Questions and answers on a binder for a GNAT-family acetyltransferase

The target is an acetyltransferase of the GNAT family from Bacillales, and the sequence shown may be only one domain of it.

Target sequence: MDYKIISTLDEQQIIELYELYQQEWWTNTRKLEDIIVMLEHTDILIGICDNITNRLIGFIRVLSDFVYKALIFDVIIHEEYQGNGLGRVLLDQVTTHPKLQSVQHLELYCKSDKISLYEKWGFTNEIGDIQLMRKTGK
Starting binder, a 90-residue minibinder: QSLLAANRRRERREELMERKQRYGRMAAILSKLLKRLKKRLDDEDGDGDDEDDEEELEEEIRTIKEMIQGVQRLIKRVKREIEEDEREEQ

Co-folded model of the target and the binder:
């Protein structure tokens, strides 16, 4: 697979990210306007582009204070490019990222059937007596 | 009043201007795409016996129009922020 890794998105690639988000049920309601604002507040992102077509085919983003926490969101591989190890590329890029090496905890949300997948990068769901509390905004 | 305050205003103004330019470029990209899609739709009316292609094209056009409207709202917002920043400078 001939691809390149990018750490910023140009304007065309932001539009292509919108298209990637349409692929997944948990992101397919995101509007381009909101994605633009989201990216303006994103601390680290990694994209994968197909070198032949220059299309954005993989994406991951991170919010972090660079000291205590880094929270990983939106691990997405273009459906036509799945099965080529690109998810591993994204996770490797984040877990080895120079700016995140001193952060106490890297964290993510996943379905229970994905726990064993992420354990390959050292994540665990055994983090003590902690519960997610959610307030839905307007 | 201070050099630190002046530097922070300059950096904020630069950030706002960069966002405005980026939004403008995105709007331009989307507008060009919209023109191409509208031309394809007009051309299919001349040959059009494939309703699925026309319906898909009309959906794309609607989606691009919505994207343009969203970017235009961002442009309006950043212009307002620039105006607010200019008032604070006085």
């Amino acid at each position: 697979m001939d691809y390149k890794i990018i750490s910023t998105l140009d304007e065309q690639q932001i539009i292509e990210l919108y298209e990637l988000y349409q692929q997944e049920w948990w992101t397919n309601t995101r509007k381009l306007e909101d994605i633009i604002v989201m990216l303006e507040h994103t601390d680290i992102l990694i994209g994968i582009c197909d070198n032949i077509t220059n299309r954005l085919i993989g994406f991951i983003r991170v919010l972090s204070d660079f000291v205590y926490k880094a929270l990983i969101f939106d691990v997405i591989i273009h459906e036509e490019y799945q099965g080529n190890g690109l998810g591993r590329v994204l996770l490797d890029q984040v877990t080895t990222h120079p700016k995140l090496q001193s952060v106490q905890h890297l964290e993510l949300y996943c379905k229970s059937d994905k726990i064993s997948l992420y354990e390959k990068w050292g994540f665990t769901n055994e983090i003590g007596d902690i519960q997610l509390m959610r307030k839905t905004g307007k | 009043q201070s050099l630190l305050a002046a530097n922070r205003r300059r950096e904020r103004r630069e950030e706002l201007m960069e966002r405005k330019q980026r939004y403008g470029r995105m709007a331009a990209i989307l507008s060009k795409l919209l023109k191409r899609l509208k031309k394809r739709l007009d051309d299919e009316d001349g040959d059009g016996d494939d309703e699925d292609d026309e319906e898909e094209l009309e959906e794309e056009i609607r989606t691009i129009k919505e994207m343009i409207q969203g970017v235009q709202r961002l442009i309006k917002r950043v212009k307002r922020e620039i105006e607010e920043d200019e008032r604070e400078e006085q």

Every structure and every outcome described here is computed, not measured, and any of them could be wrong.

Q: The first round joins two mutations on the binder's first helix, R to K at position 22 and M to Q at position 26. R22 forms a salt bridge with the target's E11 and hydrogen-bonds to the backbone of its L9, while M26 lies against E11, I14, L32 and I36. Can the pair be regarded as beneficial for engagement of the target?

A: No, it is predicted to be strongly detrimental, so the starting design remains the working design. The model no longer places the binder with any confidence, so new contacts can't be read. A likely factor is that Q26 puts a polar group where M26 met greasy residues, but the two mutations are not separated.

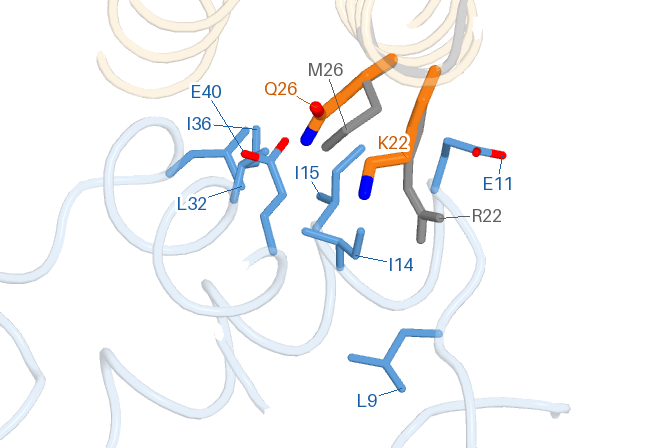
Close-up of R to K at position 22 and M to Q at position 26, the variant laid onto the earlier design's pose, with the old side chains in gray, the new ones in orange and the target's L9, E11, I14, I15, L32, I36 and E40 in blue. These views use one predicted model apiece and draw its polar contacts as dashes; the text goes by what most predictions agree on, which may be fewer bonds.

Q: The next round changes R to T at position 25 and M to I at position 26, again on helix 1. R25 makes a salt bridge with the target's E11, and M26 has the contacts described above. What happens to binding in this variant?

A: It likely goes up, and both mutations are carried forward into the working design. T25 still touches E11, without the charge pairing. I26 meets E11, I14, I15 and I36, giving up L32 and gaining I15. Perhaps a compact, greasy side chain suits this isoleucine-rich patch, though the round can't say which mutation helps.

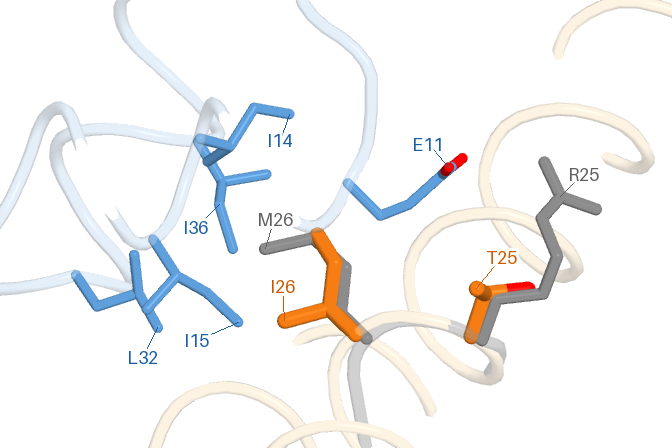
Close-up of R to T at position 25 and M to I at position 26, with the target's E11, I14, I15, L32 and I36 drawn.

Q: Now Y to Q at position 23 is paired with I to T at position 26. In the working design, Y23 rests on the target's I36 and E40 and hydrogen-bonds to E40, and I26 sits among E11, I14, I15 and I36. Does this make the design a weaker binder of the target?

A: Yes, much weaker by prediction, and the working design stands. The modelled placement becomes unreliable, so there are no new contacts to compare. Both mutations swap a larger, partly or wholly greasy side chain for a more polar one beside I36, which probably costs nonpolar contact. How the loss divides between them is unknown.

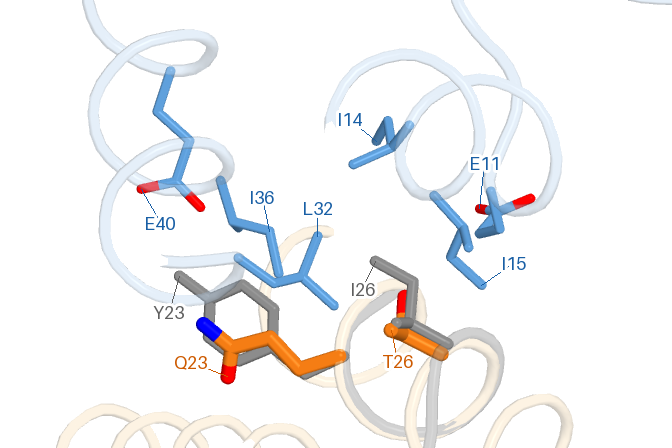
Close-up of Y to Q at position 23 and I to T at position 26, the variant laid onto the earlier design's pose, with the target's E11, I14, I15, L32, I36 and E40 drawn.

Q: This round mutates L to N at position 33, on helix 1, and E to K at position 60, on helix 2. Neither residue has a steady contact with the target. Would you expect the pair to destabilise the binder–target complex?

A: No, the complex is likely stabilised, and both mutations join the working design. N33 and K60 still don't touch the target. The one new contact is elsewhere: the binder's I29 now also reaches the target's Q12. The contacts don't really explain the improvement, and neither mutation can be given the credit alone.

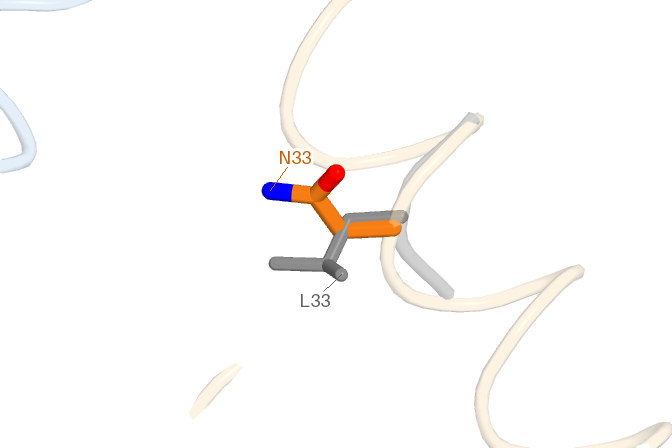
Close-up of L to N at position 33, where no target residue is close enough to be drawn.

Q: On helix 2, T to Q at position 63 comes together with M to I at position 67. T63 touches the target's Y18, and M67 lies against Y18 and L32. Explain whether this variant gains or loses affinity for the target compared with the working design.

A: It is predicted to lose affinity, and neither mutation is kept. I67 holds on to both Y18 and L32, but Q63 has no steady contact with the target. The lost touch on Y18 may contribute, as the longer, more polar glutamine doesn't replace it. The shape change at 67 could matter too.

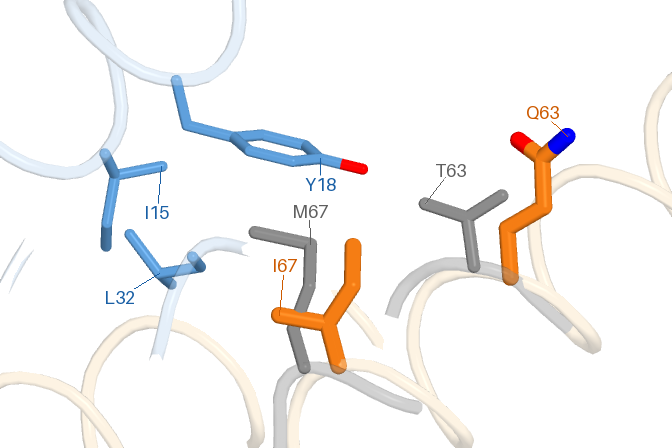
Close-up of T to Q at position 63 and M to I at position 67, with the target's I15, Y18 and L32 drawn.

Q: The next pair is I to V at position 29, on helix 1, and R to P at position 73, on helix 2. I29 touches the target's E11, Q12 and I15, and R73 forms a salt bridge with E33. Can these mutations be regarded as beneficial for engagement of the target?

A: No, they are expected to be detrimental, and the working design is unchanged. V29 keeps only I15, and P73 has no steady contact. Valine is smaller than isoleucine, which fits the narrower reach at 29. Proline also tends to disrupt helices, so the fault may lie at either position or both.

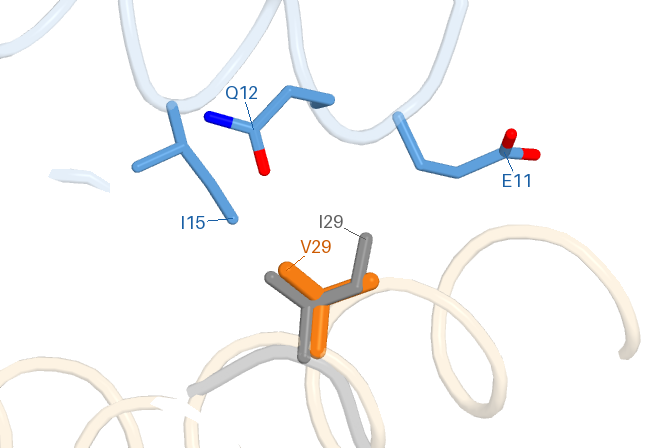
Close-up of I to V at position 29, with the target's E11, Q12 and I15 drawn.

Q: Two helix 1 residues change next: R to Q at position 19 and I to A at position 29. R19 packs against the target's E40 and pairs with its charge, while I29 meets E11, Q12 and I15. What happens to binding?

A: It likely goes down, by a large margin, and the working design stays. Q19 only grazes E40, and A29 has no steady contact at all. I26 also loses I14, and R73 ends up near the target's K31, which carries the same charge. An uncharged residue at 19 and a very small one at 29 plausibly both cost something, in unknown shares.

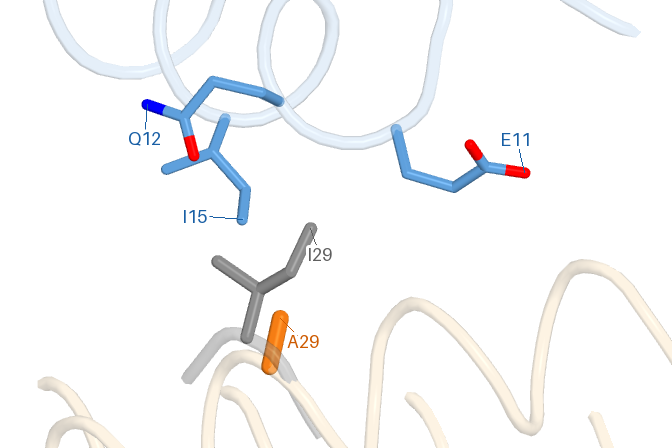
Close-up of I to A at position 29, with the target's E11, Q12 and I15 drawn.

Q: Here I to K at position 26 is combined with T to Y at position 63. I26 sits against the target's E11, I14, I15 and I36, and T63 touches Y18. Does the combination make this design a weaker binder of the target?

A: Yes, far weaker by prediction, so it is dropped. The binder settles differently on the target: K26 just grazes I36, and Y63 turns up against Q12 and I15. M67 and L30 pick up E11, but R19 loses E40 and R22 loses E11. A charged lysine is probably a poor fit for a mostly greasy patch, although the bulky Y63 may also drive the shift.

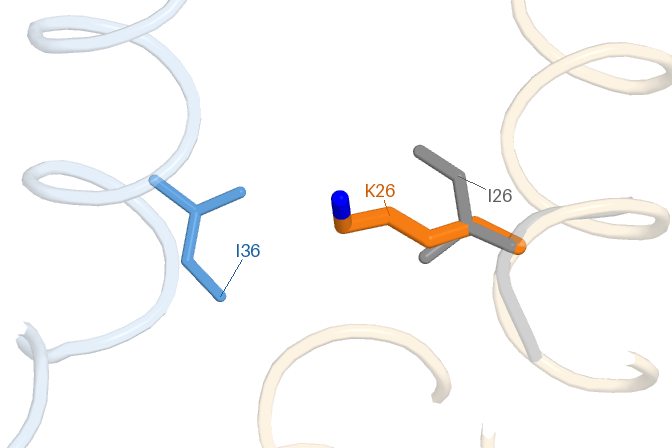
Close-up of I to K at position 26, the old binder laid onto the new pose, with the target's I36 drawn.

Q: The round after that takes L to F at position 30, on helix 1, and L to N at position 74, on helix 2. L30 lies on the target's I15, and L74 on E33 and I36. Would you expect this to destabilise the complex?

A: Yes, the complex is likely destabilised, and severely. The working design is kept. No dependable arrangement emerges from the model, so the new side chains can't be assigned contacts. Polar N74 would be a weaker partner for I36 than leucine, which may be part of the cause, but F30 is changed at the same time.

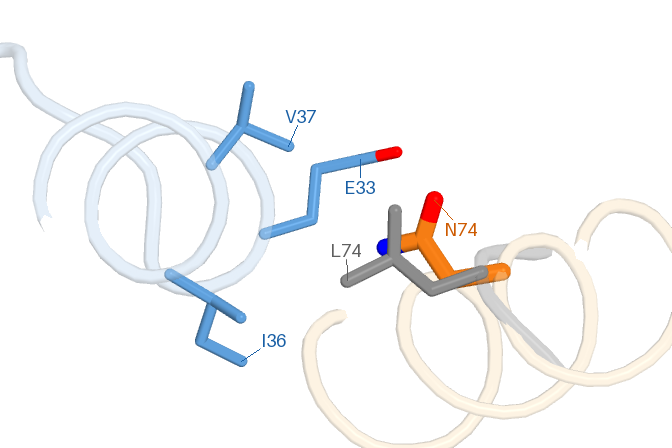
Close-up of L to N at position 74, the variant laid onto the earlier design's pose, with the target's E33, I36 and V37 drawn.

Q: L to F at position 30 returns, now with T to D at position 25. T25 touches the target's E11, and L30 touches I15. Explain whether this variant gains or loses affinity compared with the working design.

A: It loses affinity, and heavily, according to the prediction; nothing is carried forward. F30 keeps I15 and adds L32, yet I26 loses I15, I29 loses Q12 and T63 loses Y18. D25 still sits against E11, and two negative charges side by side likely repel. The extra contact from phenylalanine doesn't rescue the pair.

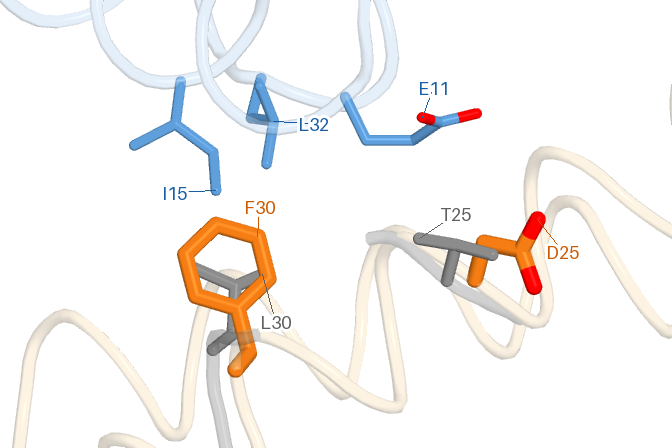
Close-up of T to D at position 25 and L to F at position 30, with the target's E11, I15 and L32 drawn.

Q: Position 29 changes again, from I to Q, alongside R to A at position 77 on helix 2. I29 meets the target's E11, Q12 and I15, whereas R77 only grazes V37. Can this pair be regarded as beneficial for engagement of the target?

A: No, it is predicted to be very detrimental, and the working design holds. Q29 keeps Q12 but loses E11 and I15, A77 touches nothing steadily, and R19 loses its salt bridge with E40. A polar side chain at 29 appears to give up the greasy contact with I15, though the loss of R77's charge may add to the harm.

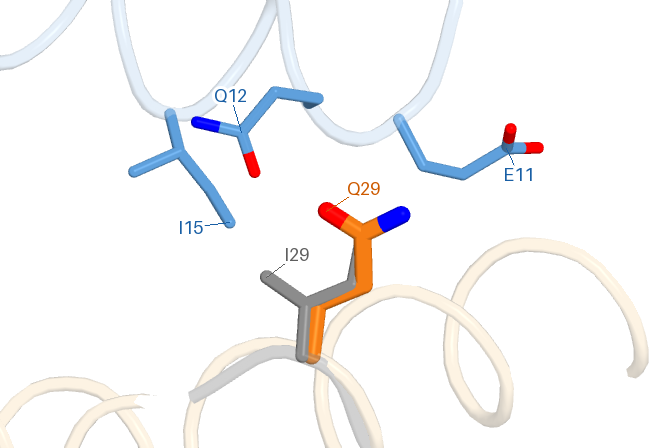
Close-up of I to Q at position 29, with the target's E11, Q12 and I15 drawn.

Q: This time Y to R at position 23 goes with D to I at position 85, far along helix 2. Y23 rests on the target's I36 and E40 and hydrogen-bonds to E40; D85 has no steady contact. What happens to binding in this variant?

A: It likely stays put, so the working design is not replaced. R23 forms a salt bridge with E40 in place of the tyrosine's contacts, L74 gains V37, and I85 stays clear of the target. Arginine's positive charge suits the acidic E40, which may offset the lost contact with I36.

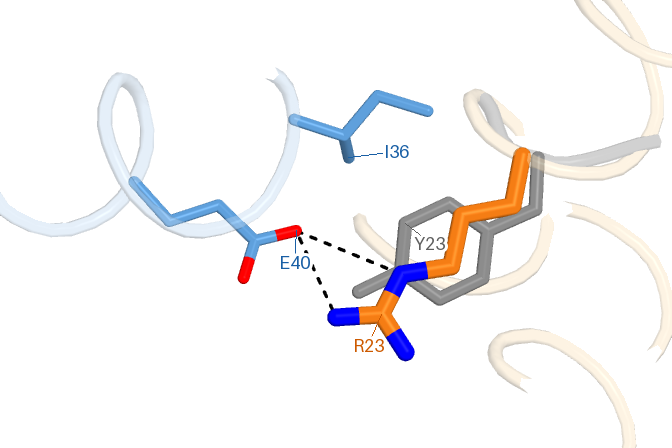
Close-up of Y to R at position 23, with the target's I36 and E40 drawn.

Q: Two helix 2 residues change in this round, G to S at position 70 and R to Y at position 73. G70 only grazes the target's E33, while R73 forms a salt bridge with it. Does this make the design a weaker binder of the target?

A: Yes, weaker by prediction, and both mutations are left out. S70 actually gains ground, touching L32 and E33 and hydrogen-bonding to E33. Y73 still packs on E33 but can't pair with its charge, and Y23 loses its packing on E40. The new contacts evidently don't make up for the whole change, and the contacts alone don't settle why.

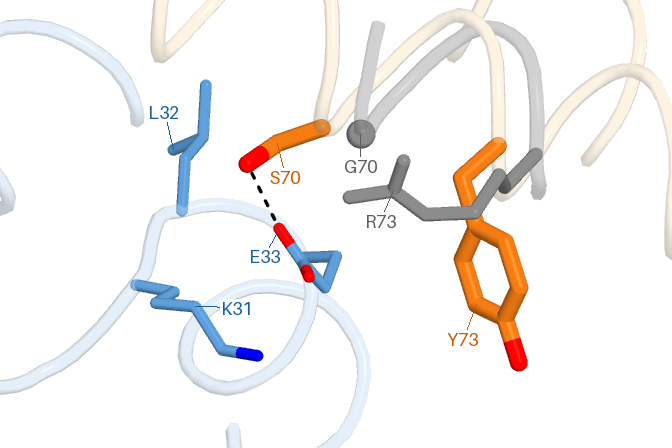
Close-up of G to S at position 70 and R to Y at position 73, with the target's K31, L32 and E33 drawn.

Q: I to M at position 26 restores the starting residue there, and it comes with G to R at position 70. I26 lies among the target's E11, I14, I15 and I36, and G70 just brushes E33. Would you expect the complex to be destabilised?

A: Yes, the complex is likely destabilised, by a wide margin, and I26 and G70 both stay. The model gives no placement firm enough to read contacts from. Arginine is far bulkier than glycine, so crowding at 70 is a reasonable suspicion, but the return to methionine may also contribute.

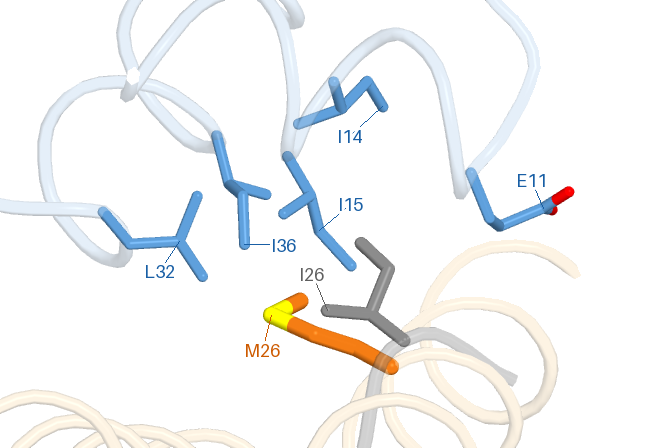
Close-up of I to M at position 26, the variant laid onto the earlier design's pose, with the target's E11, I14, I15, L32 and I36 drawn.

Q: On helix 2, M to N at position 67 is paired with R to I at position 73. M67 lies on the target's Y18 and L32, and R73 holds a salt bridge with E33. Explain whether this variant gains or loses affinity compared with the working design.

A: Neither; affinity is predicted to be about the same, and the working design carries on. N67 still touches Y18 and L32 despite being polar, while I73 has no steady contact. In this pairing, at least, losing the charge pairing with E33 carries no visible net cost.

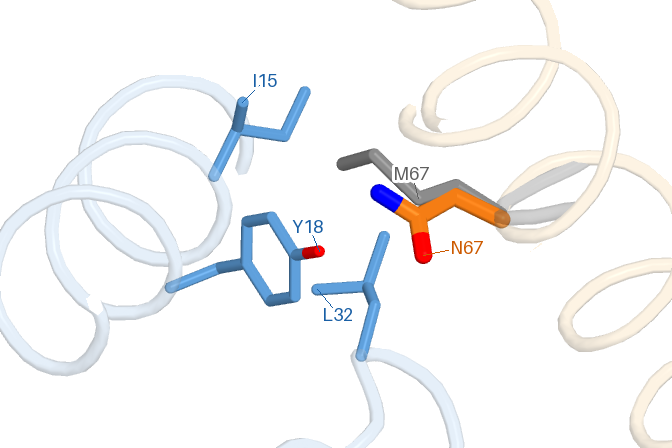
Close-up of M to N at position 67, with the target's I15, Y18 and L32 drawn.

Q: Next, R to W at position 19 and R to M at position 22 remove two positive charges from helix 1. R19 packs on the target's E40 and forms a salt bridge with it, and R22 packs on E11. Can this be regarded as beneficial?

A: No, it is expected to be detrimental, and both arginines remain. W19 still covers E40 and M22 still covers E11, so touch alone is preserved. What goes missing is positive charge beside two acidic residues, which is the likeliest reason for the drop.

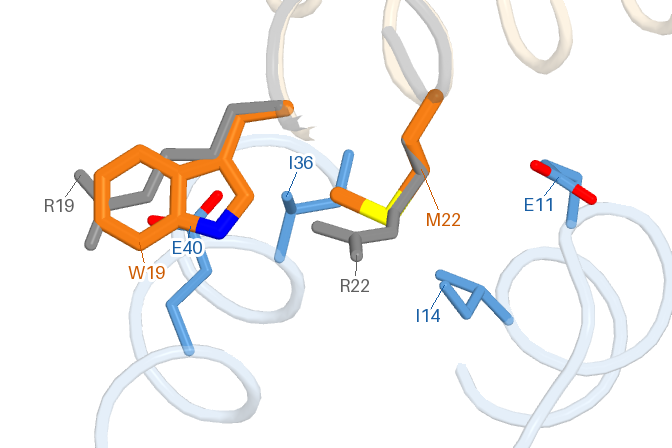
Close-up of R to W at position 19 and R to M at position 22, with the target's E11, I14, I36 and E40 drawn.

Q: L to I at position 30 now joins G to K at position 70. L30 rests on the target's I15, and G70 scarcely reaches E33. What happens to binding?

A: It likely goes down sharply, and the working design is retained. The predicted complex is too uncertain to show what the new residues touch. Lysine is much larger than glycine, so it may crowd the interface despite a charge that could suit E33. The subtler change from leucine to isoleucine can't be cleared of blame.

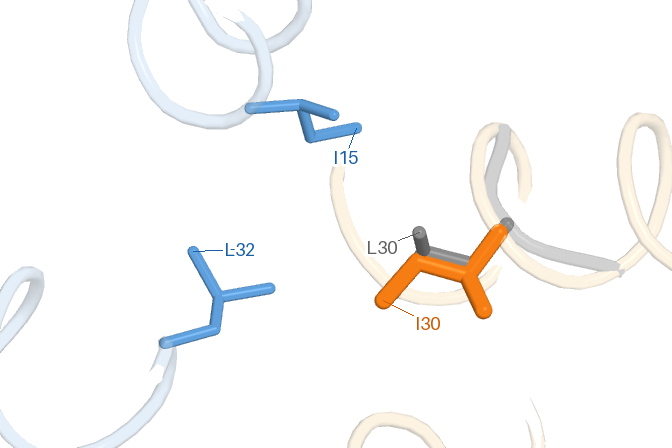
Close-up of L to I at position 30, the variant laid onto the earlier design's pose, with the target's I15 and L32 drawn.

Q: The binder's own E11, not to be confused with the target's, changes to R, together with D to L at position 85. Neither binder residue has a steady contact with the target. Does the pair make this a weaker binder?

A: No, binding is predicted to be essentially unchanged, and the working design is kept as it is. R11 and L85 stay away from the target just as E11 and D85 do, which fits the flat result.

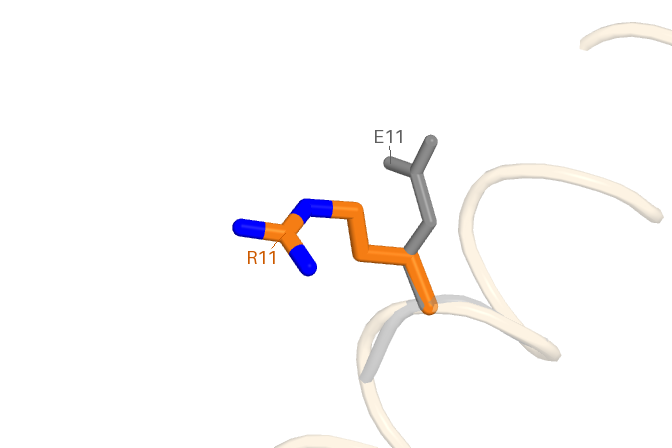
Close-up of E to R at position 11 of the binder, where no target residue is close enough to be drawn.

Q: In this round I to H at position 29 is combined with L to K at position 74. I29 meets the target's E11, Q12 and I15, and L74 lies on E33 and I36. Would you expect the mutations to destabilise the complex?

A: Yes, the complex is likely strongly destabilised, and the working design is untouched. No trustworthy placement is predicted, so the new contacts remain unknown. Both mutations replace a greasy residue with a more polar one next to an isoleucine, which probably weakens the nonpolar contact, in shares that can't be told apart.

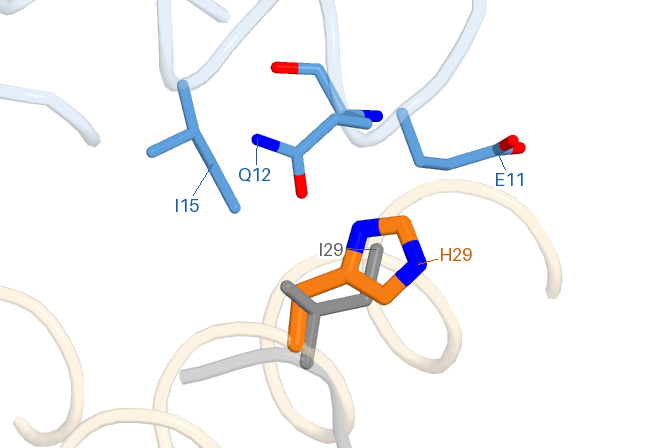
Close-up of I to H at position 29, the variant laid onto the earlier design's pose, with the target's E11, Q12 and I15 drawn.

With the rounds complete, the best design is the starting binder with four mutations: R to T at position 25, M to I at position 26, L to N at position 33 and E to K at position 60. It is predicted to bind better than the start.

Best design: QSLLAANRRRERREELMERKQRYGTIAAILSKNLKRLKKRLDDEDGDGDDEDDEEELEEKIRTIKEMIQGVQRLIKRVKREIEEDEREEQ

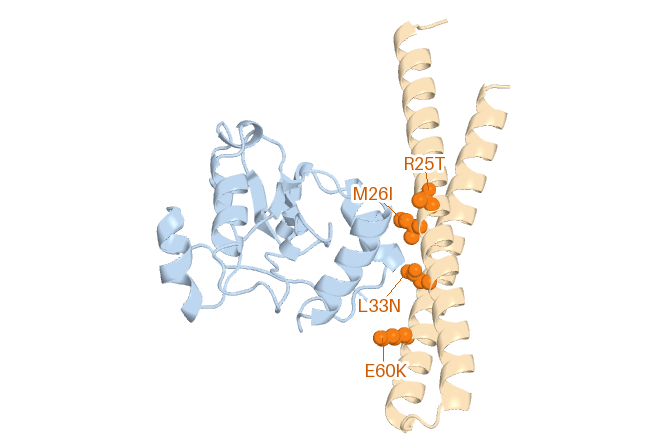
The whole final complex, with the target in pale blue, the binder in pale orange and the side chains that differ from the start as orange spheres.

Q: What does this target seem to want from a binder?

A: The predictions favor a greasy core on helix 1, ringed by positive charge. I26 and I29 sit at its centre, facing the target's I14, I15 and I36. At 26, isoleucine is the best residue seen: T, K and a return to methionine each come with a much worse result, as does Q when it replaces the starting methionine. At 29, V, A, Q and H all accompany losses. L30 and L74 also look best left as leucine. All these tests involve a second mutation, so the size of each effect is uncertain.

Around that core, the target's E11, E33 and E40 favor positive or neutral partners. Arginine looks sensible at 19 and 22, and position 23 seems to accept tyrosine or arginine. Position 25 needs no charge, but a negative one there looks risky. R73 pairs with E33, yet one variant without it holds steady, so it seems useful rather than essential. Position 67 tolerates asparagine in that same variant.

What to avoid, on these predictions, is polar or charged residues in the greasy core, bulk at G70, and changes to T63, since each accompanies a loss. Positions 11 and 85, away from the target, appear free to vary. The gain that came with N33 and K60 is a reminder that contacts alone don't explain everything.